The surface this binder covers is part helix and part sheet. On the target, a stress-response A/B barrel domain-containing protein from sordariomyceta, it runs from a helical stretch rich in acidic residues, past a lysine-bearing helix and loop, to strands that offer nonpolar side chains and exposed backbone.

The target sequence: MANRVHRITMFKLPSKDDQAKLLDQYHKLDASQQRDGKPYILSMVVGTADEDARSQGFTFVSKTEFASMDDMKYYDDGCQAHQALKDFVKGNLKPEGVTTVYFQPQAMGGVDHASK

The starting binder, a 94-residue minibinder: NNNFEKEDRMLLGLAQEFEKREEALLKYSREVRANRGKMSAAEQQKAEAKIAKEEKELLAFNQYAIGKAQSIKAQGISVEVSEEVFAALFARQI

The binder's first helix lies along target D70, Y74 and D77, while its third helix and tail reach target K90 and the strands nearby. Each variant makes one or two swaps in the incumbent, the best binder so far. All structures and binding effects here are predicted by computation, and none has been measured at the bench.

## R36H and A88E

Which way does binding move with R36H and A88E? It is predicted to deteriorate sharply. In the starting binder, R36 forms a salt bridge with target D70, and A88 rests against target K90. The variant cannot be placed reliably on the target. Losing the bridge may contribute, but the two swaps cannot be separated.

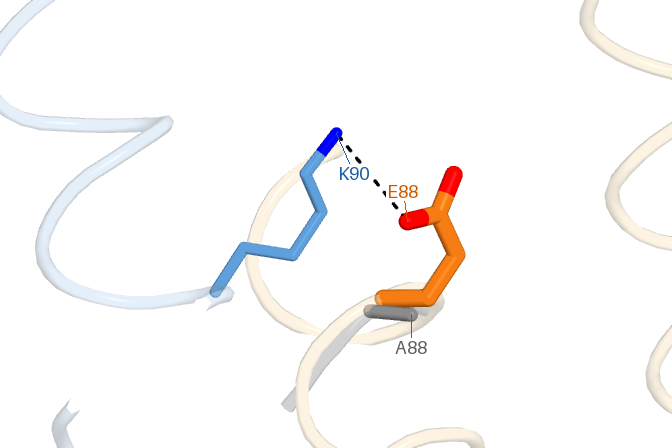
A88E beside target K90, with the old side chain gray, the new one orange and target residues blue. The close-ups each come from a single predicted structure, whose polar contacts are dashed; the text counts only contacts that most of the models share.

## F90L

How should F90L compare with the incumbent? Predicted binding is comparable, so the binder keeps F90. Its ring lies across target P95, E96, G97 and V98, and leucine reaches all but V98. Binder F86 picks up target E96, while binder A87 and I94 each give up a contact. A smaller nonpolar side chain apparently covers this patch adequately.

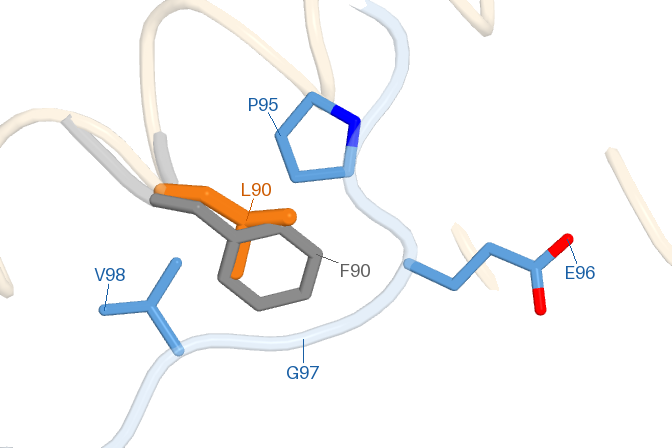
F90L against target P95, E96, G97 and V98.

## Q93F

Does Q93F enhance binding? Yes, the prediction improves, and this variant becomes the incumbent. Both residues lean on target V98 and make a backbone hydrogen bond to target T100. Since the partners are unchanged, the likely explanation is that an aromatic ring covers the nonpolar valine better than a polar amide does.

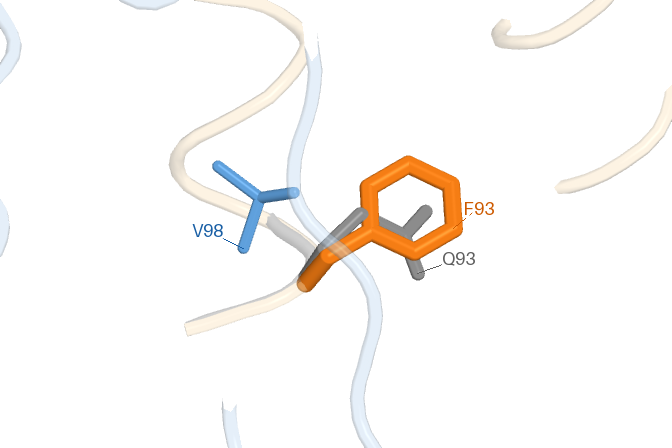
Q93F next to target V98.

## E22D and I94D

Is E22D with I94D an improvement? No, it is a large predicted step backward, with no dependable bound structure. Binder E22 only grazes target K90, but I94 nestles among target F11, K86 and V89, its backbone hydrogen bonding to target R7 and H82. Putting a charge into that greasy pocket is the likelier culprit, though neither swap is tested alone.

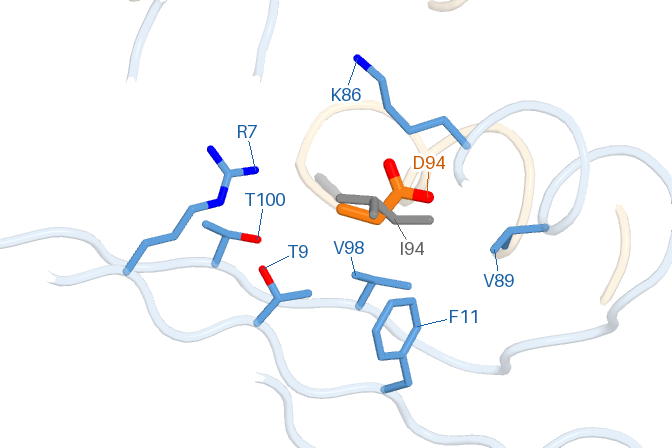
I94D among target R7, T9, F11, K86, V89, V98 and T100.

## A87E and F93L

What happens to binding with A87E and F93L? It falls steeply in the model, which finds no convincing placement for the binder. In the incumbent, A87 sits against target K90 and P95, and F93 covers target V98. Glutamate may crowd the first site, or leucine may cover the second less well.

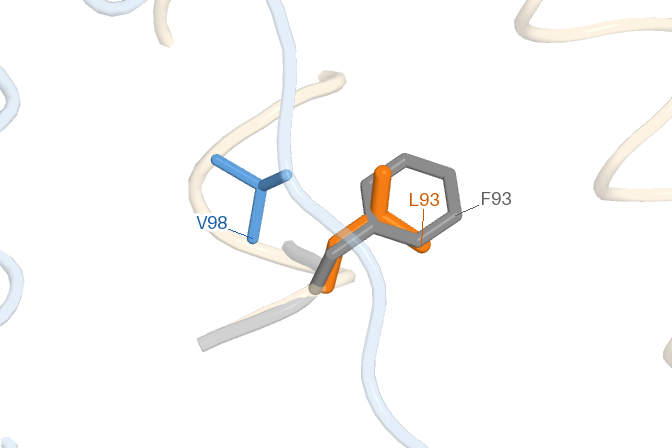
F93L beside target V98.

## F90Y

What should we expect from F90Y? Binding is likely to be badly impaired. Tyrosine keeps the ring's contacts with target P95 through V98 and even adds a hydrogen bond to the backbone of target E96, so the contacts do not explain the loss. Given that leucine is tolerated, perhaps stripping water from the hydroxyl costs more than the new bond repays.

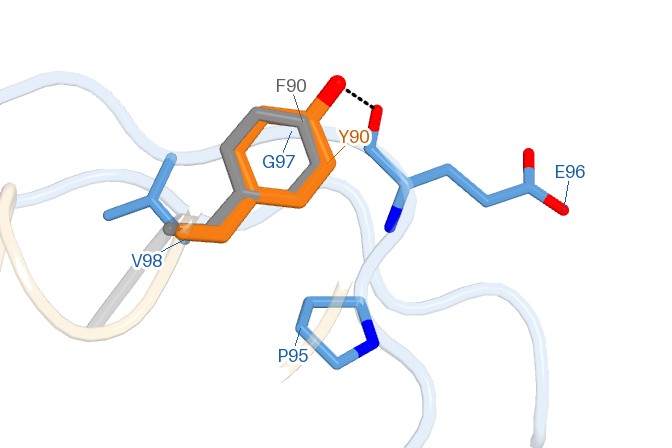
F90Y against target P95, E96, G97 and V98.

## A88V

Does A88V strengthen binding? Yes, by a wide predicted margin, and it joins Q93F in the incumbent. Alanine and valine both merely brush target K90. Elsewhere, binder R33 gains a hydrogen bond to the backbone of target K73, and binder I94 now reaches target V98. Valine may act indirectly, by adjusting how the third helix sits.

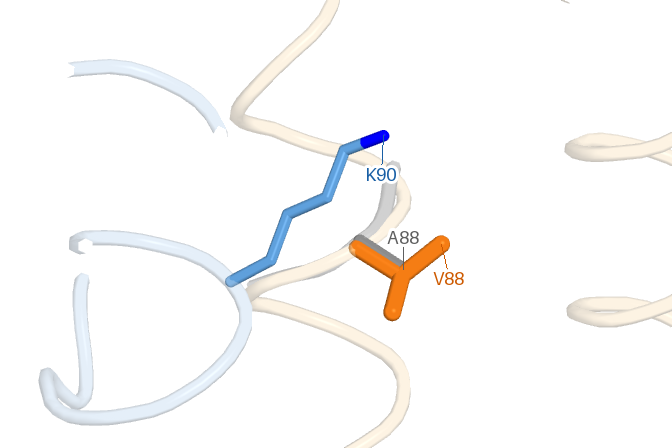
A88V near target K90.

## R33Y

Is R33Y better than the incumbent? No, it is a major setback in the model. Although close to the like charge of target R35, the binder's arginine forms a salt bridge with target D77, lies against target Y74 and bonds to the backbone of target K73. Tyrosine loses those partners and only skims target R35, presumably lacking the charge and flexibility this spot calls for.

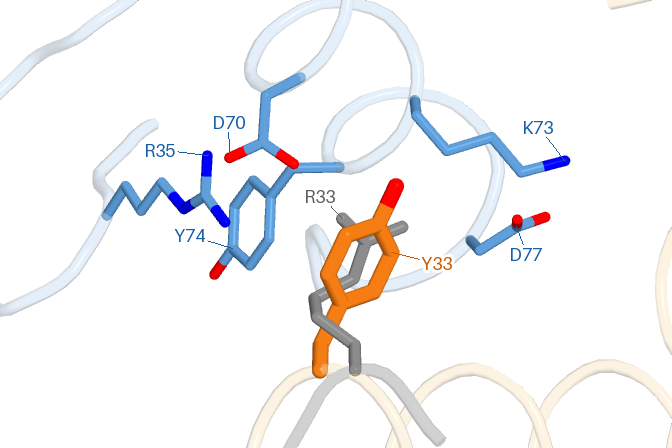
R33Y with target R35, D70, K73, Y74 and D77.

## S29Q and E84K

In which direction do S29Q and E84K take binding? It is predicted to improve, and both swaps are carried forward. Binder S29 hardly reaches target D77, whereas the longer glutamine settles against it. Binder position 84 has no lasting contact either way, and R33 loses its bond to target K73. The new packing could explain the gain, but so could the charge reversal.

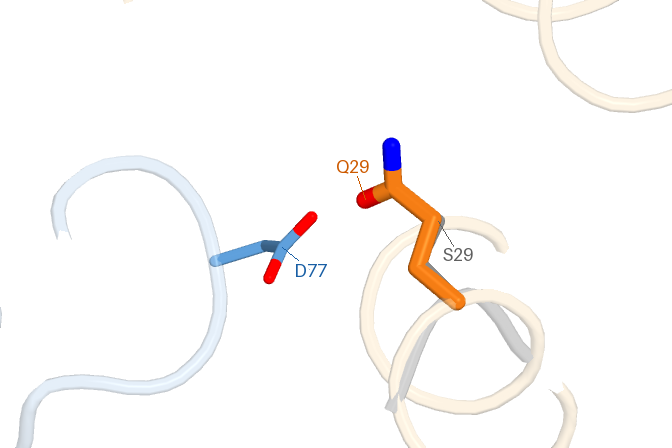
S29Q beside target D77.

## S71Q

Where is S71Q expected to land? About level with the incumbent, which stays. This position on the binder's second helix makes no sustained contact with the target as serine or glutamine, so exchanging polar residues here probably leaves the interface undisturbed.

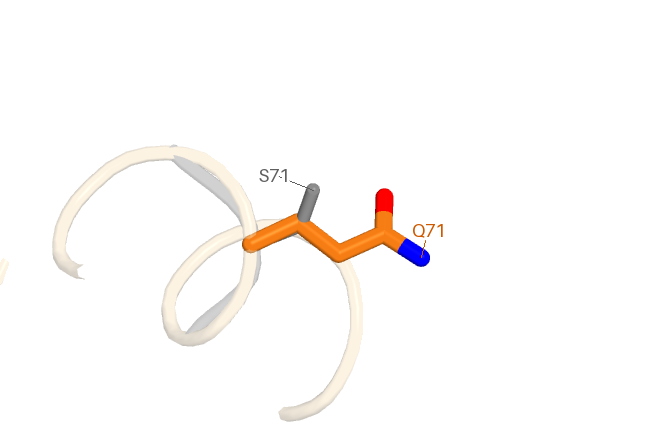
S71Q, with no target residue near enough to draw.

## E19Q

Does E19Q help the binder hold on? No, computed binding is essentially unaltered, and the swap is not kept. Glutamine gives up the salt bridge that E19 makes with target K90. Binder E22 also pairs with that lysine in the incumbent, which may make the first bridge dispensable.

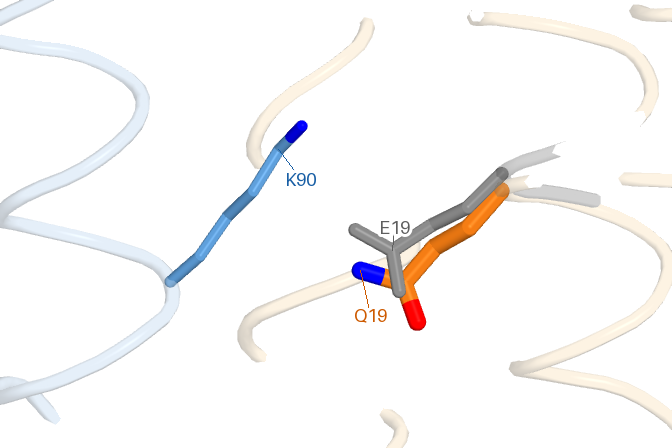
E19Q near target K90.

## F93W

Is F93W an advance? No, it is predicted to be on par, so F93 remains. Tryptophan keeps the contact with target V98 and the backbone bond to target T100, while binder I94 loses its bond to target H82. Phenylalanine seems to cover the useful surface already.

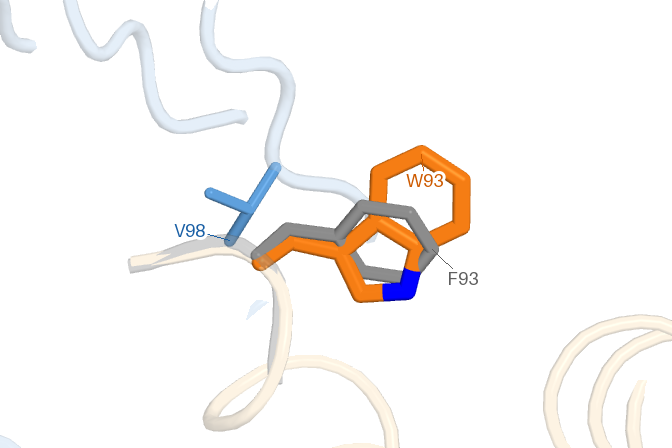
F93W next to target V98.

## E83V and I94E

How does binding respond to E83V and I94E? It is predicted to weaken greatly, and no trustworthy complex emerges. Valine cannot make the salt bridge that binder E83 forms with target K94. Glutamate, meanwhile, puts a charge where I94 fits among target F11, K86, V89 and V98. Either change could be costly.

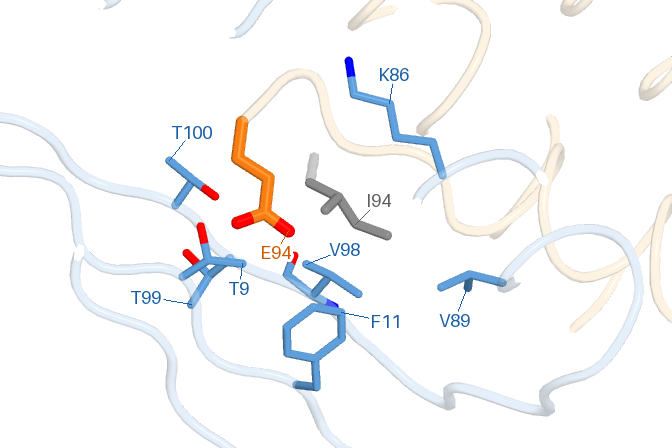
I94E, with the variant laid onto the earlier design's pose, near target F11, K86, V89 and V98.

## R33E and F93I

What is the outlook for R33E with F93I? Binding is expected to be far poorer. Binder position 33 loses target Y74 and D77 and now faces the like charge of target D36. Isoleucine retains target V98 and T100 and adds target T99, while other contacts shift, including a new bridge from binder R92 to target D77. The charge reversal looks more damaging, though it is not isolated.

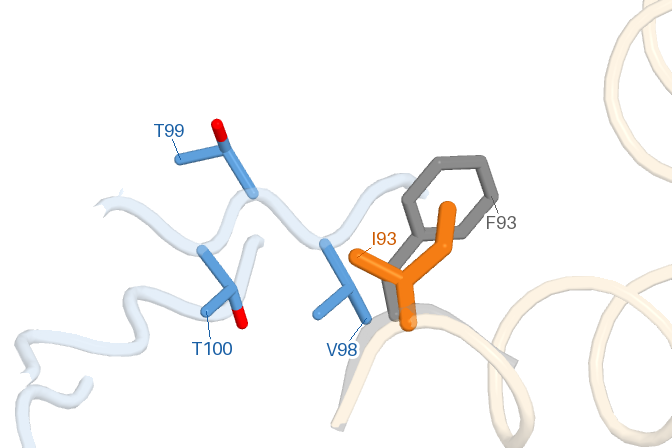
F93I with target V98, T99 and T100.

## E83M and I94E

Do E83M and I94E enhance binding? No, they greatly reduce it in the prediction, leaving the bound arrangement uncertain. Methionine is longer than valine but no more able to form a salt bridge with target K94. Every variant so far with an acid at binder position 94 fares badly, which suggests that the pocket by target F11 and V89 disfavors charge.

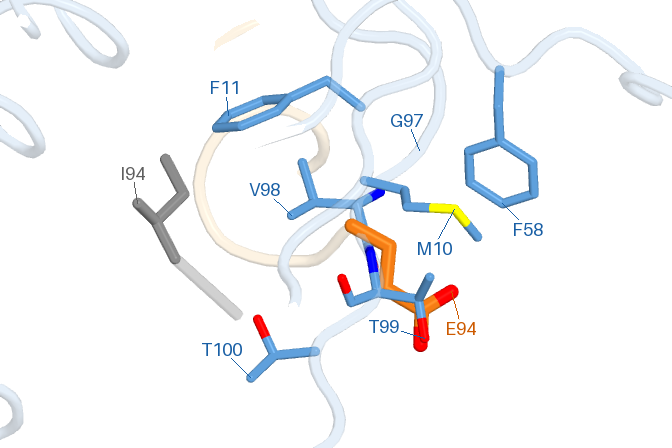
I94E, with this variant overlaid on the earlier design's pose, near target M10, F11, F58 and V98.

## R33N

Does R33N improve on the incumbent? No, it is a predicted step backward. Asparagine loses arginine's hold on target Y74 and D77, and binder Q29 slips off that aspartate too. A new salt bridge from binder K73 to target E96 does not make up the difference. Polarity without length or charge appears insufficient here.

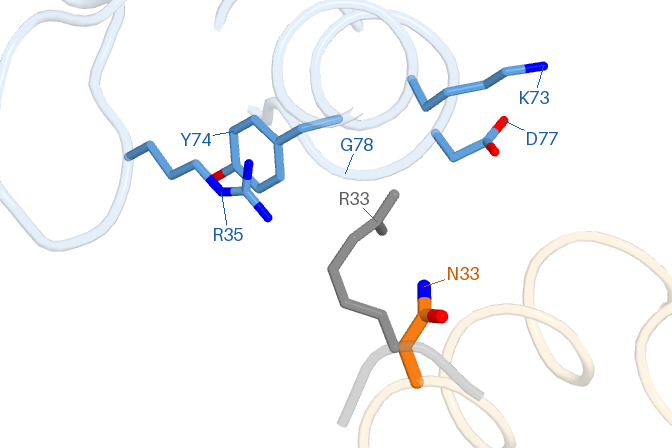
R33N with target R35, K73, Y74, D77 and G78.

## E22K and R33H

Which way do E22K and R33H shift binding? Modelled binding deteriorates severely. The binder loses the bridge from E22 to target K90 and the contacts from R33 to target Y74 and D77, and neither replacement finds a steady partner. This fits the other swaps at position 33, although the lysine may share the blame.

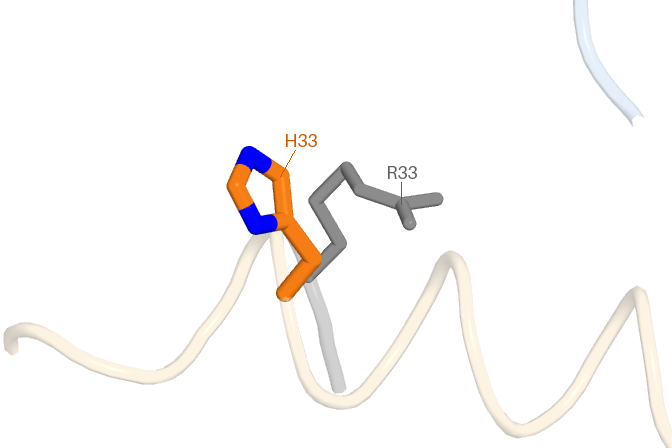
R33H, with the old binder laid onto the new pose and no target residue close enough to draw.

## A91L

How is A91L likely to measure up? Predicted binding is much worse. Alanine touches target K90, and leucine reaches target K86 as well, but binder E22 loses its salt bridge to that same K90. Despite further contacts gained elsewhere, the extra bulk may displace the lysine and spoil a close fit.

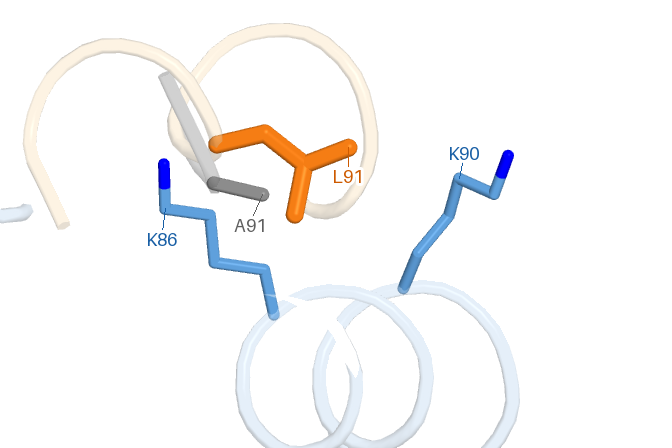
A91L beside target K86 and K90.

## K73Q

Does the binder swap K73Q tighten binding? No, the prediction is about the same, and the incumbent stands. This second-helix lysine has only a glancing contact with target E96, and glutamine has no steady one, so there seems to be little to lose.

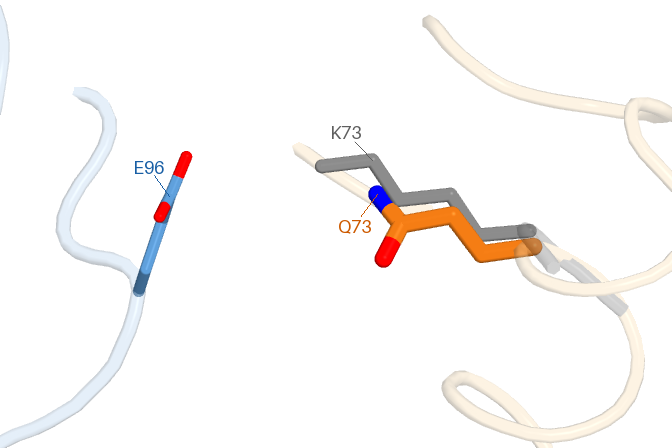
Binder K73Q near target E96.

## What this target wants

The best design carries S29Q, E84K, A88V and Q93F. It is predicted to bind far better than the start, with a confidently modelled interface.

Its sequence: NNNFEKEDRMLLGLAQEFEKREEALLKYQREVRANRGKMSAAEQQKAEAKIAKEEKELLAFNQYAIGKAQSIKAQGISVEVSEKVFAVLFARFI

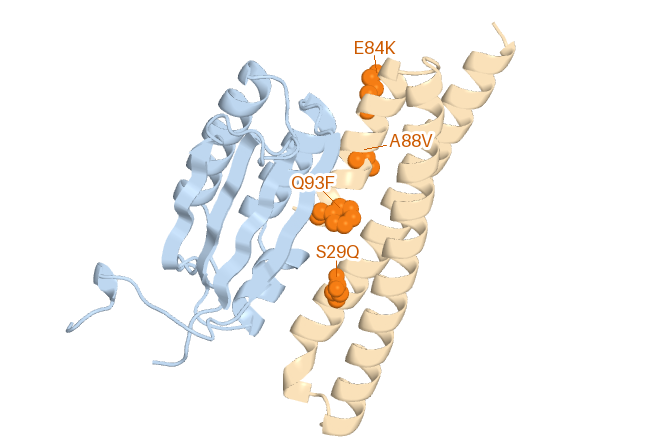
The final complex, with the target pale blue, the binder pale orange and side chains that differ from the start as orange spheres.

At the binder's tail end, the predictions favor nonpolar side chains of the right size. That means phenylalanine or leucine at 90 over target P95 through V98, phenylalanine or tryptophan at 93 on target V98, and isoleucine at 94 against target F11 and V89. Valine beats alanine at binder position 88 despite little direct contact, while 91 is better left as alanine, as perhaps is 87.

On the first helix, they favor arginine at 33, reaching target Y74 and D77, and glutamine at 29, at least alongside K84. Salt bridges from binder E22, R36 and E83 to target K90, D70 and K94, respectively, look worth keeping, though these residues are only changed in pairs of swaps. Binder positions 19, 71 and 73 all accept glutamine.

The predictions argue against replacing binder R33, adding a hydroxyl to the ring at 90 or placing leucine at 91. On the evidence of paired swaps, they also argue against an acidic side chain at 94.